# An antibody Fv against a bacterial UPF0033 domain-containing protein

The target is a UPF0033 domain-containing protein from bacteria: MKINIVVDARGFFCPIPVIKTAEAIKNLDSGGIVEVISDDPAIEHDMPAWCKSKGHEIKSMTKEGKVYRYFVQKK

The starting Fv, with VH and VL each numbered sequentially: VH: QVQLVQSGAEVVKPGASVKVSCKASGYSTKYSSIHWVRQAPGQGLEWIGSIIFGIDTANYAQKFQGRATLTVDTSISTAYMELSRLRSDDTAVYYCTRLVYIGKQALDVWGKGTTVTVSS VL: DIVMTQTPLSLSVTPGQPASISCKSSQSLVNSNGYTYLSWYLQKPGQSPQSLIYKVSNRDSGVPDRFSGSGSGTDFTLKISRVEAEDVGVYYCGQNTTYPYTFGSGTKVEIK

This is the structural model for those sequences.
Amino acid sequence: MKINIVVDARGFFCPIPVIKTAEAIKNLDSGGIVEVISDDPAIEHDMPAWCKSKGHEIKSMTKEGKVYRYFVQKK
Amino acid sequence: QVQLVQSGAEVVKPGASVKVSCKASGYSTKYSSIHWVRQAPGQGLEWIGSIIFGIDTANYAQKFQGRATLTVDTSISTAYMELSRLRSDDTAVYYCTRLVYIGKQALDVWGKGTTVTVSS
Amino acid sequence: DIVMTQTPLSLSVTPGQPASISCKSSQSLVNSNGYTYLSWYLQKPGQSPQSLIYKVSNRDSGVPDRFSGSGSGTDFTLKISRVEAEDVGVYYCGQNTTYPYTFGSGTKVEIK
Repeated sequence: MKINIVVDARGFFCPIPVIKTAEAIKNLDSGGIVEVISDDPAIEHDMPAWCKSKGHEIKSMTKEGKVYRYFVQKK
Repeated sequence: QVQLVQSGAEVVKPGASVKVSCKASGYSTKYSSIHWVRQAPGQGLEWIGSIIFGIDTANYAQKFQGRATLTVDTSISTAYMELSRLRSDDTAVYYCTRLVYIGKQALDVWGKGTTVTVSS
Repeated sequence: DIVMTQTPLSLSVTPGQPASISCKSSQSLVNSNGYTYLSWYLQKPGQSPQSLIYKVSNRDSGVPDRFSGSGSGTDFTLKISRVEAEDVGVYYCGQNTTYPYTFGSGTKVEIK
């Protein structure tokens, strides 16, 4: 999986990680992938909800300790 | 300095729609949302919904789902609330208020309110 | 929906005397991030609500120190150490932990 950009949003509460993802994804071509890093558990609800509303695909998500990693593909 | 300026009073007939504006100034709206709260005459505060400027995402109280539409125009830092199929019990003052996600994370600044009167 | 129960519904207070308002929520207001998003608002006659207290106990900008908030979980209190004429109005508690945001029914404070 090729990652076009990394958004490190650790230390921010939702919805800030999603807002930062939205900013990063604007500049990608369709099919581009953003890696989003967060330590706010609210992202488990907010990232999927936003991706569904915009048509973006969550390719995968991992959680290691308190750190979430979302791999989001721009539609 | 920080201001929310709302559009003027509206008198409308039952069944019509109304659209209220809320212009934000004196702060960056990027990491913020606008929340809409109404107050019927002599009554308390009722949350209608919110919209996040940065991602244009709206949330609604279930009572208003399907009747309220919240939008933003980020180029002019303005939020809008449209309420359709108005009834006499929608007569109220409609407030916008802000939440900034960095800092207080509270509804700390309120507009002056927009009176909407639904009258036959 | 989280129900916010405010008591009393009204207070008539002699100037210079203290006032206390209780707010109880039907569920914990503690967010997953550890903060408790309980606020207090004052609506003076003919005005929009104004923020007094946020996150339980933090006074908003310009709010006199005679206002204090306390509490945790589901039980919260607003205290006014010495009520002044300018404190007249309706006080609301409100939560912004969980959608939909909800408010107490209000406590009307008057001077007698």

Every structure and outcome here reflects how a predictive model sees the interface, and none comes from an experiment.

## The VH loops and CDR-L1

Trial 1 changes VH tyrosine 31 to alanine, VH tyrosine 101 to phenylalanine, VH glutamine 105 to methionine and VL serine 32 to proline. Per the model, this probably lowers affinity sharply. In the starting design, VH Tyr31 lies against the target's Ile16, Ile19 and Lys20 and hydrogen-bonds to Lys20, while VH Tyr101 covers target Pro15 and Ile16. The other two positions only graze the target. The variant cannot be placed reliably, so losing the Tyr31 ring is only one possible cause. The starting design remains the template, the best design so far, on which each trial is built and against which it is judged.

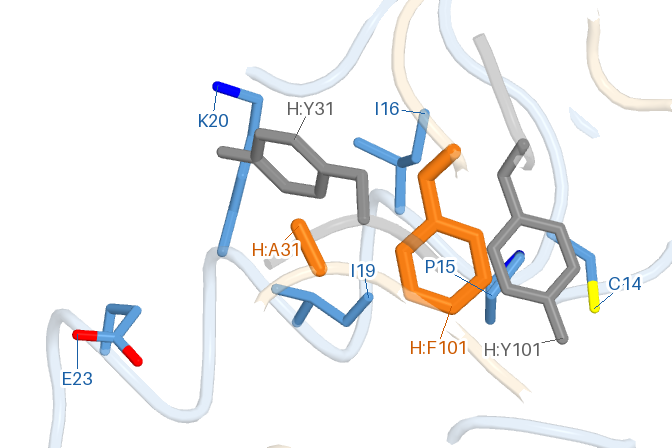
VH tyrosine 31 to alanine and tyrosine 101 to phenylalanine near target Pro15, Ile16, Ile19 and Lys20, with old side chains gray, new ones orange and target residues blue. Each close-up shows one of several predicted models, with close polar atoms joined by dashes; the text goes by what most predictions agree on, which may be fewer bonds.

In trial 2, the interface after mutating VH isoleucine 102 to leucine is predicted to be about as stable as before. Isoleucine rests on target Ile16, and leucine, which branches farther from the backbone, also reaches Phe12. The wider contact brings no evident gain, and the template is unchanged.

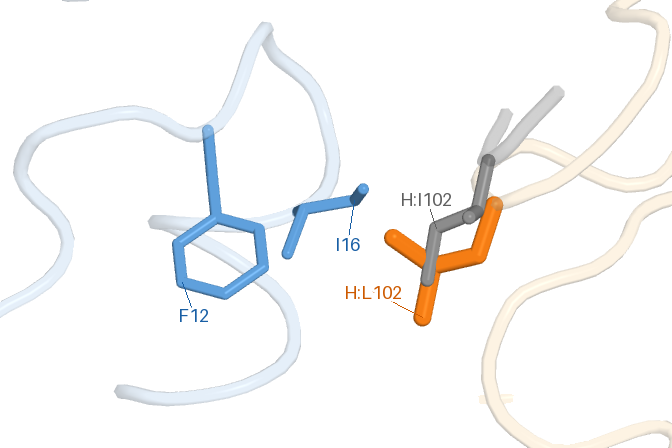
VH isoleucine 102 to leucine, beside target Phe12 and Ile16.

Trial 3 evaluates VH threonine 57 to methionine, and the result is predicted to bind more tightly than the template. The short threonine scarcely reaches target Trp50, whereas methionine settles against it. A flexible, sulfur-containing side chain suits the broad surface of an indole ring, and this packing probably accounts for the gain. VH Met57 enters the template.

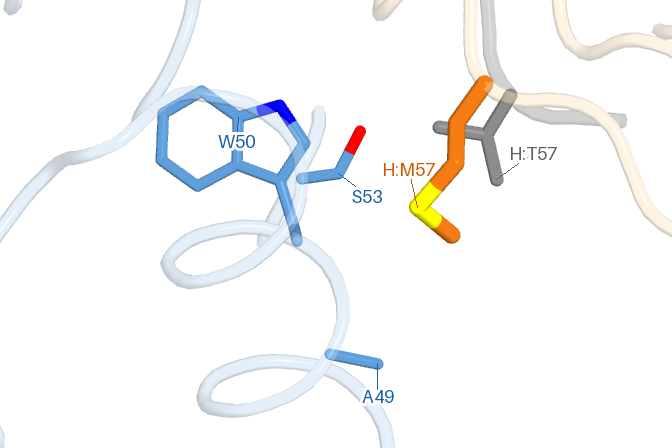
VH threonine 57 to methionine, beside target Ala49, Trp50 and Ser53.

Trial 4 combines VH aspartate 56 to glutamate, VH isoleucine 102 to leucine, VH glutamine 105 to tyrosine and VL tyrosine 35 to arginine. According to the model, the set probably boosts affinity. Where VH Gln105 only brushes target Phe13, tyrosine hydrogen-bonds to the backbone of target Cys14. VH Leu102 again spans target Phe12 and Ile16, and VL Arg35 takes over the packing against Phe13. VH Glu56 gives up a backbone hydrogen bond with target Lys54. The bond to Cys14 may contribute, since leucine alone makes little difference, but its effect is not isolated. All four mutations are carried forward.

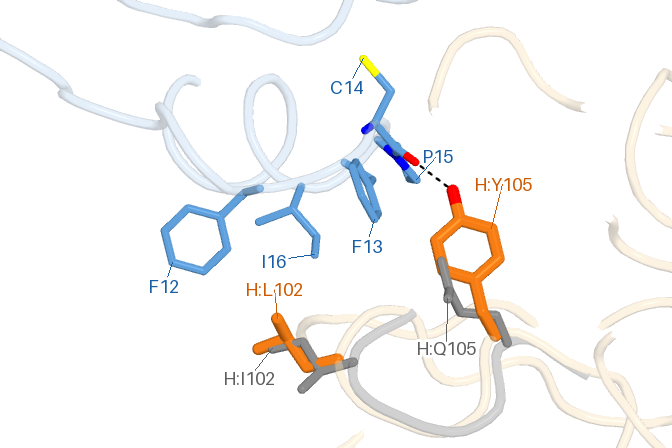
VH isoleucine 102 to leucine and glutamine 105 to tyrosine, along target Phe12 to Ile16.

In trial 5, after VH leucine 99 to isoleucine and VL arginine 35 to asparagine, the modelled interface is plausibly more stable. Neither residue at VH 99 makes lasting contact with the target, and VL Asn35 only skims target Phe13, against which the arginine packs. The contacts do not explain the improvement. Both mutations join the template.

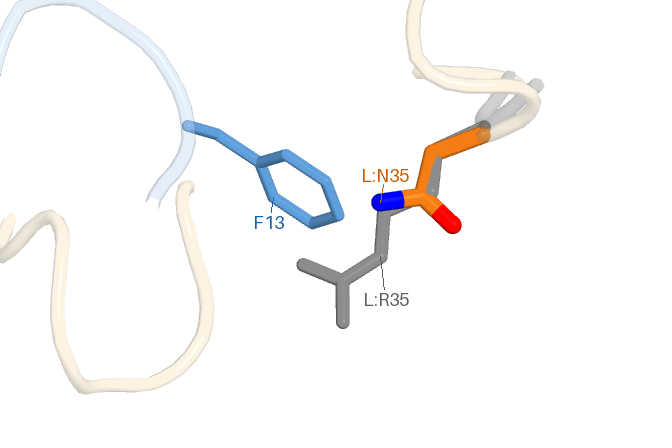
VL arginine 35 to asparagine, beside target Phe13.

Trial 6 tests VH tyrosine 101 to phenylalanine with VH tyrosine 105 to tryptophan, and the result is a looser predicted binder than the template. VH Phe101 keeps target Pro15 and Ile16 and adds Ile19. VH Trp105 leans on target Pro15 but lacks the hydrogen bond to Cys14, and elsewhere VL Ser32 loses the contact it has by now made with target Pro41. Added nonpolar contact may be a poor exchange for the tyrosine hydroxyls, though the two mutations cannot be judged separately. Neither is kept.

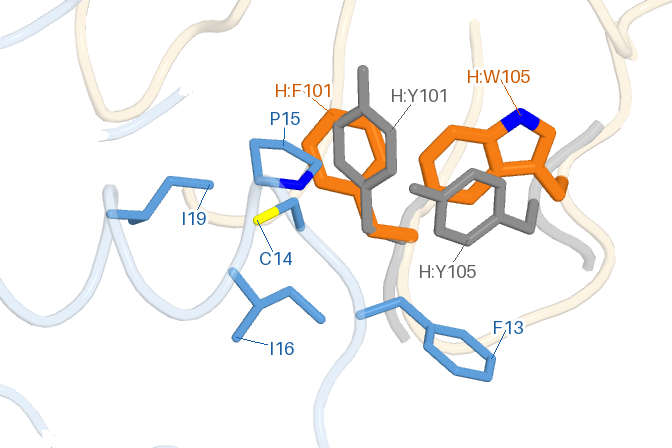
VH tyrosine 101 to phenylalanine and tyrosine 105 to tryptophan, near target Cys14, Pro15, Ile16 and Ile19.

## CDR-H1 and CDR-L3

Trial 7 changes VH lysine 30 to glycine and VH tyrosine 31 to arginine. Per the model, the pair probably lowers affinity greatly. Glycine removes the salt bridge from VH Lys30 to target Glu23. VH Arg31 forms its own bridge to Glu23 and still touches target Ile19, but it gives up the packing on Ile16 and Lys20 and brings a positive charge close to that lysine. VL Ser32 also slips off target Pro41. Lost packing and charge repulsion probably outweigh the replacement bridge, and the template stands.

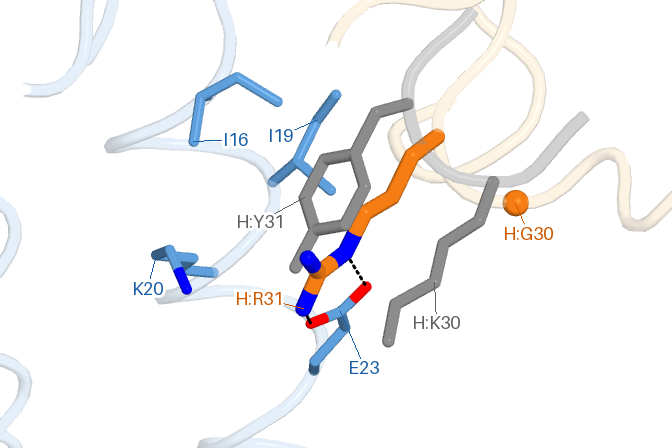
VH lysine 30 to glycine and tyrosine 31 to arginine, near target Ile16, Ile19, Lys20 and Glu23.

In trial 8, the computed interface after VH isoleucine 34 to methionine is plausibly as stable as before. Although the position belongs to CDR-H1, neither side chain steadily engages the target, which may be why the exchange is tolerated. The template retains isoleucine.

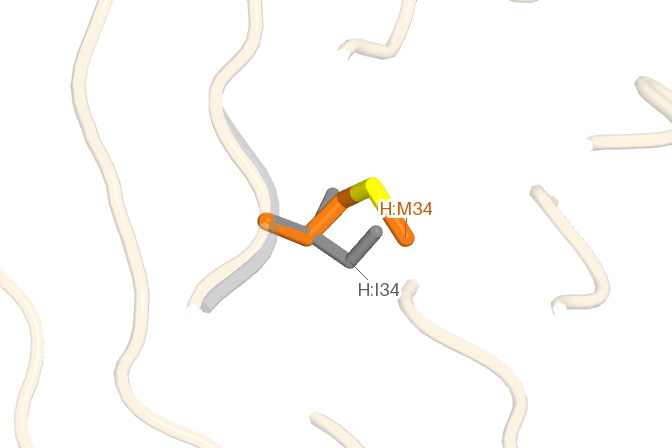
VH isoleucine 34 to methionine, with no target residue near enough to draw.

Trial 9 examines VH tyrosine 31 to serine alone, and the variant is expected to bind far more loosely than the template. The tyrosine lies across Ile16, Ile19 and Lys20 on a target helix and, in this template, hydrogen-bonds to both Lys20 and Glu23. Serine makes only glancing contact with the isoleucines. It too has a hydroxyl, but the ring appears necessary both to cover the helix and to carry that hydroxyl out to its partners. VH Tyr31 stays.

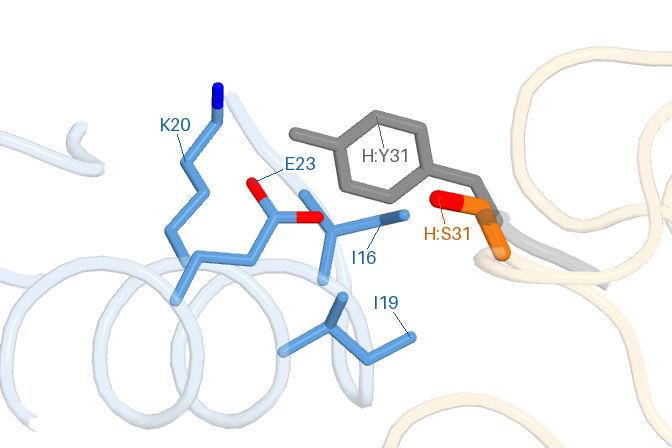
VH tyrosine 31 to serine, near target Ile16, Ile19, Lys20 and Glu23.

In trial 10, VL threonine 98 to glutamine probably does not alter affinity, per the model. This CDR-L3 position has no persistent contact with the target, and the longer polar side chain finds none either. The mutation is not adopted.

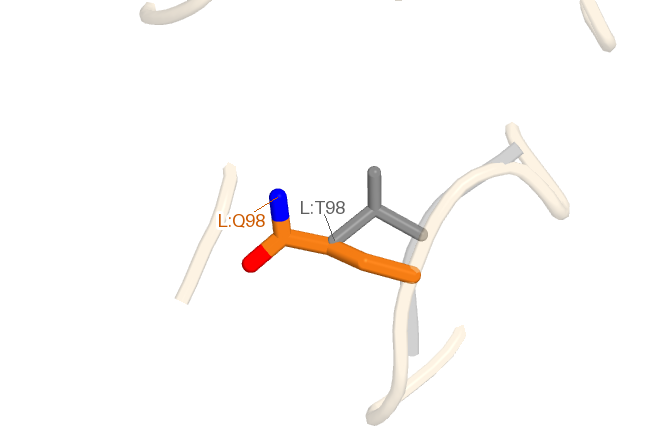
VL threonine 98 to glutamine, with no target residue near enough to draw.

## CDR-H2 and the target loop around Phe13

In trial 11, the interface after VH glutamate 56 to tyrosine and VH tyrosine 105 to arginine is predicted to be less stable. Either residue at VH 56 merely grazes target Lys54. VH Arg105 preserves the hydrogen bond to the target backbone at Cys14, adds one at Phe13 and packs against that residue, while VL Ser32 loses target Pro41. The local contacts look richer and so give no clear account of the decline. The template is unchanged.

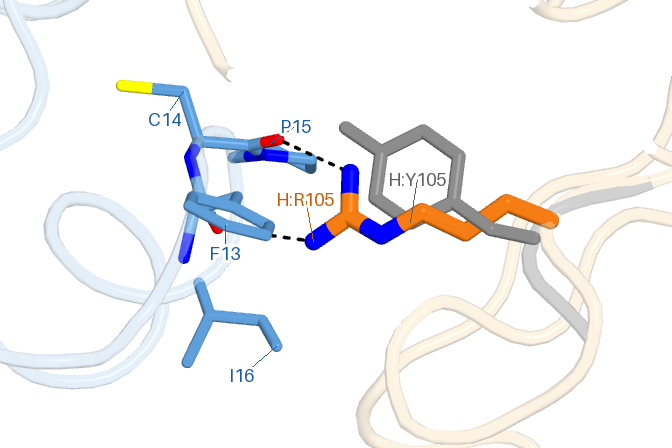
VH tyrosine 105 to arginine, beside target Phe13, Cys14, Pro15 and Ile16.

Trial 12 evaluates VH glutamate 56 to arginine with VL asparagine 33 to lysine, and the product is modelled as a much looser binder than the template. Like the asparagine, VL Lys33 rests on target Phe13, and it also reaches Asp40 and Pro41 and forms a salt bridge with Asp39. VH Tyr105 gains contact with Phe13, while VH Arg56 remains at the fringe of target Lys54. These contacts do not explain the loss. Repulsion near Lys54 or the cost of stripping water from the new lysine is conceivable, but neither is established. Both mutations are dropped.

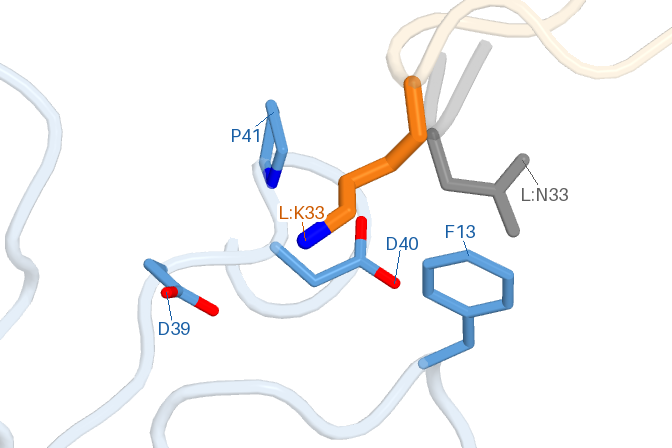
VL asparagine 33 to lysine, near target Phe13, Asp39, Asp40 and Pro41.

Trial 13 brings together VH isoleucine 52 to tyrosine, VH glutamate 56 to tyrosine, VH tyrosine 101 to glutamine and VL tyrosine 37 to tryptophan. By the model's account, they probably lower affinity severely. In the template, VH Ile52 fits against target Pro15 and Ile19, and VH Tyr101 against Pro15 and Ile16, while the other two positions are marginal. No dependable arrangement emerges for the variant. Crowding this nonpolar patch at one position while withdrawing a ring at another could be responsible. The template stands.

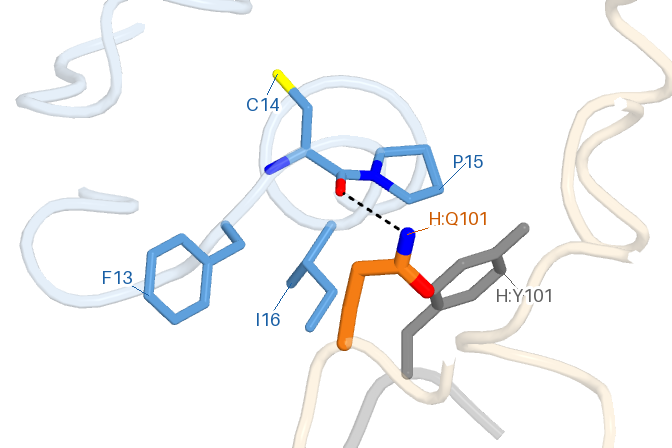
VH tyrosine 101 to glutamine, near target Phe13, Cys14, Pro15 and Ile16.

In trial 14, after VH methionine 57 to threonine and VH tyrosine 105 to glutamine, the computed interface is plausibly less stable. Both mutations restore starting residues. Methionine's packing on target Ala49 and Trp50 shrinks to a faint touch on Trp50, and glutamine lacks the bond to the target's Cys14 backbone. This agrees with trial 3 on the value of methionine but leaves the tyrosine's share open. The template keeps VH Met57 and Tyr105.

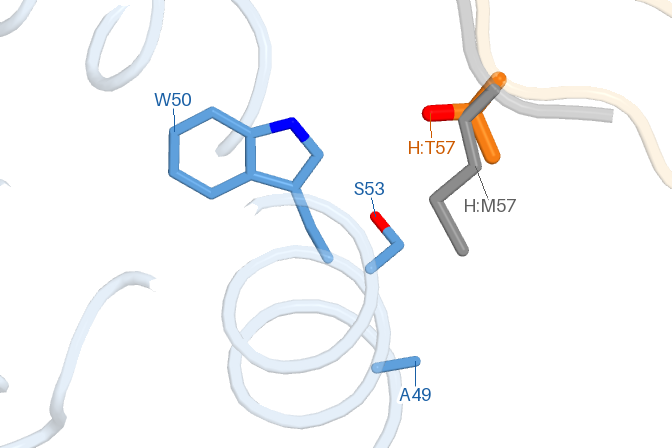
VH methionine 57 to threonine, beside target Ala49, Trp50 and Ser53.

## CDR-L1 and CDR-H3

Trial 15 tests VH tyrosine 31 to tryptophan, VH methionine 57 to tyrosine, VH tyrosine 101 to tryptophan and VL serine 32 to phenylalanine. The resulting Fv is predicted to bind far more loosely than the template. Each original residue already fits against the target: the tyrosines between Pro15 and Lys20, the methionine at Ala49 and Trp50, and the serine at Pro41. Enlarging them all may overfill the interface, but the variant's position is too uncertain to show this. None is carried forward.

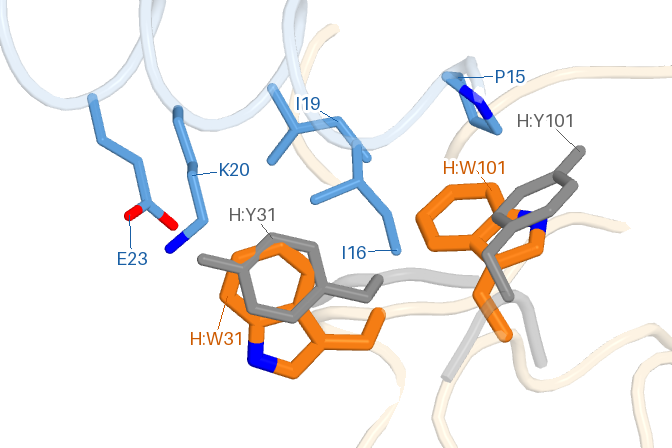
VH tyrosine 31 to tryptophan and tyrosine 101 to tryptophan, near target Pro15, Ile16, Ile19, Lys20 and Glu23.

Trial 16 takes VL serine 32 to phenylalanine by itself, and per the model it probably lowers affinity. Serine touches target Pro41, while phenylalanine touches Ala42 as well, so lost contact is not the explanation. A bulky nonpolar ring may simply suit this site less well than a small polar group. The template keeps serine.

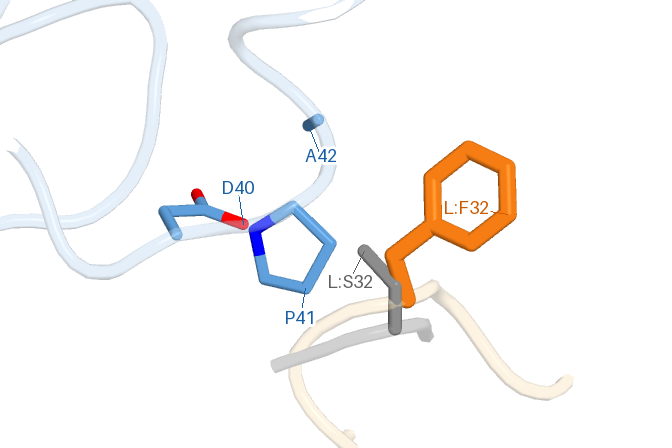
VL serine 32 to phenylalanine, beside target Asp40, Pro41 and Ala42.

In trial 17, the interface after VH methionine 57 to glutamate and VH tyrosine 105 to arginine is expected to be less stable. VH Glu57 trades the packing on target Ala49 and Trp50 for a hydrogen bond to Ser53. VH Arg105 repeats its contacts with target Phe13 and Cys14, and VL Ser32 again loses Pro41. Uncovering Trp50 is a likely cost, as with threonine, although arginine may share the responsibility. The template is retained.

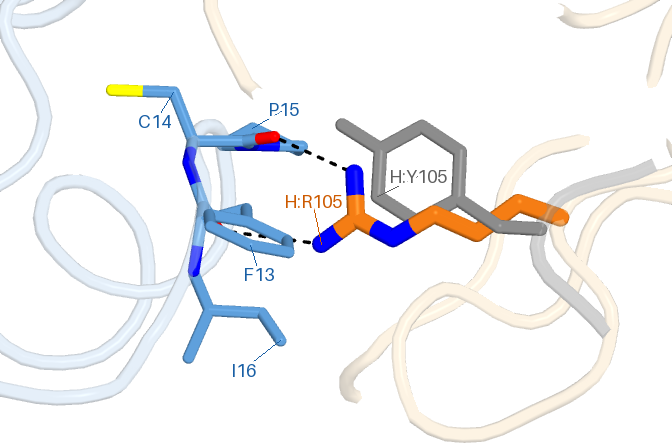
VH tyrosine 105 to arginine, along target Phe13 to Ile16.

Trial 18 evaluates VH tyrosine 101 to aspartate with VL asparagine 33 to serine, giving a far looser predicted binder than the template. The tyrosine covers target Pro15 and Ile16, and the asparagine meets target Phe13. The model finds no convincing placement for the variant. A carboxylate would be a poor partner for proline and isoleucine, and serine may fall short of Phe13, but both ideas remain inferences. Neither mutation is kept.

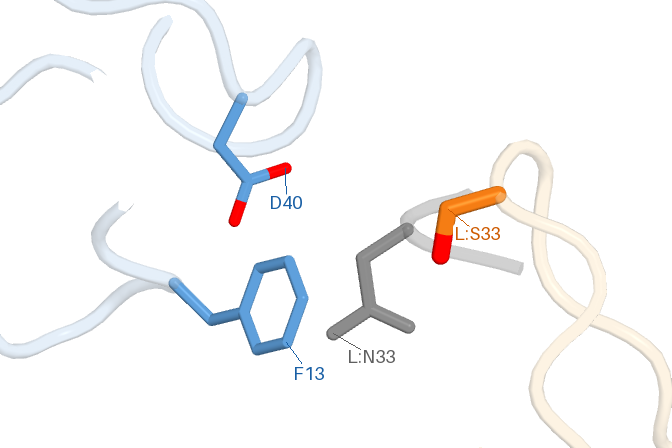
VL asparagine 33 to serine near target Phe13 and Asp40, with the variant laid onto the template's pose.

## The whole interface

The best design overall comes from trial 5. It has a confidently modelled interface and is predicted to bind far better than the starting Fv. It carries VH Glu56, Met57, Ile99, Leu102 and Tyr105, together with VL Asn35.

Its sequence is: VH: QVQLVQSGAEVVKPGASVKVSCKASGYSTKYSSIHWVRQAPGQGLEWIGSIIFGIEMANYAQKFQGRATLTVDTSISTAYMELSRLRSDDTAVYYCTRIVYLGKYALDVWGKGTTVTVSS VL: DIVMTQTPLSLSVTPGQPASISCKSSQSLVNSNGNTYLSWYLQKPGQSPQSLIYKVSNRDSGVPDRFSGSGSGTDFTLKISRVEAEDVGVYYCGQNTTYPYTFGSGTKVEIK

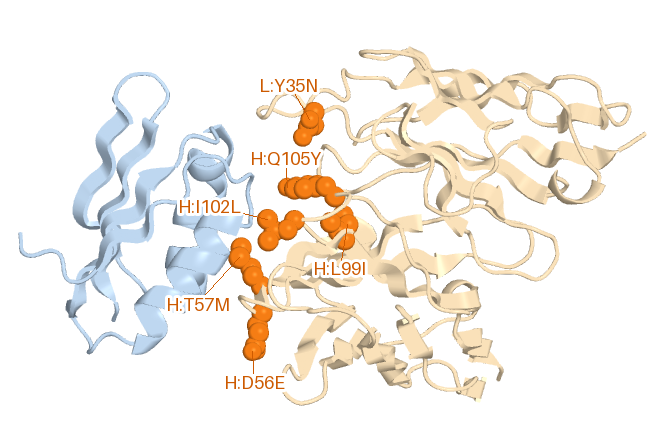
The final complex, with the target pale blue, the binder pale orange and side chains that differ from the start as orange spheres.

The predictions favor a binder that covers the target's nonpolar surface from Phe12 to Ile19 and extends to Trp50. The clearest preferences, each supported by a single mutation, are tyrosine at VH 31, which combines helix packing with hydrogen bonds to target Lys20 and Glu23; methionine at VH 57, which reaches Trp50; and a small serine rather than phenylalanine at VL 32, beside target Pro41.

Other preferences rest on combined mutations or on contacts alone. Tyrosine is favored at VH 101, over target Pro15 and Ile16, and at VH 105, where it bonds to the target backbone. Aliphatic side chains at VH 52, 55 and 102 complete the nonpolar cover, with isoleucine and leucine about equal at 102. VH Lys30 pairs with target Glu23, and the neutral VL Asn33 meets target Phe13.

The predictions disfavor designs that remove the ring at VH 31 or 101, set a positive charge beside target Lys20, offer Trp50 a polar partner, or enlarge several fitted side chains at once. Nor do they reward extra contacts as such, since several variants touch more of the target and are nonetheless predicted to bind less well.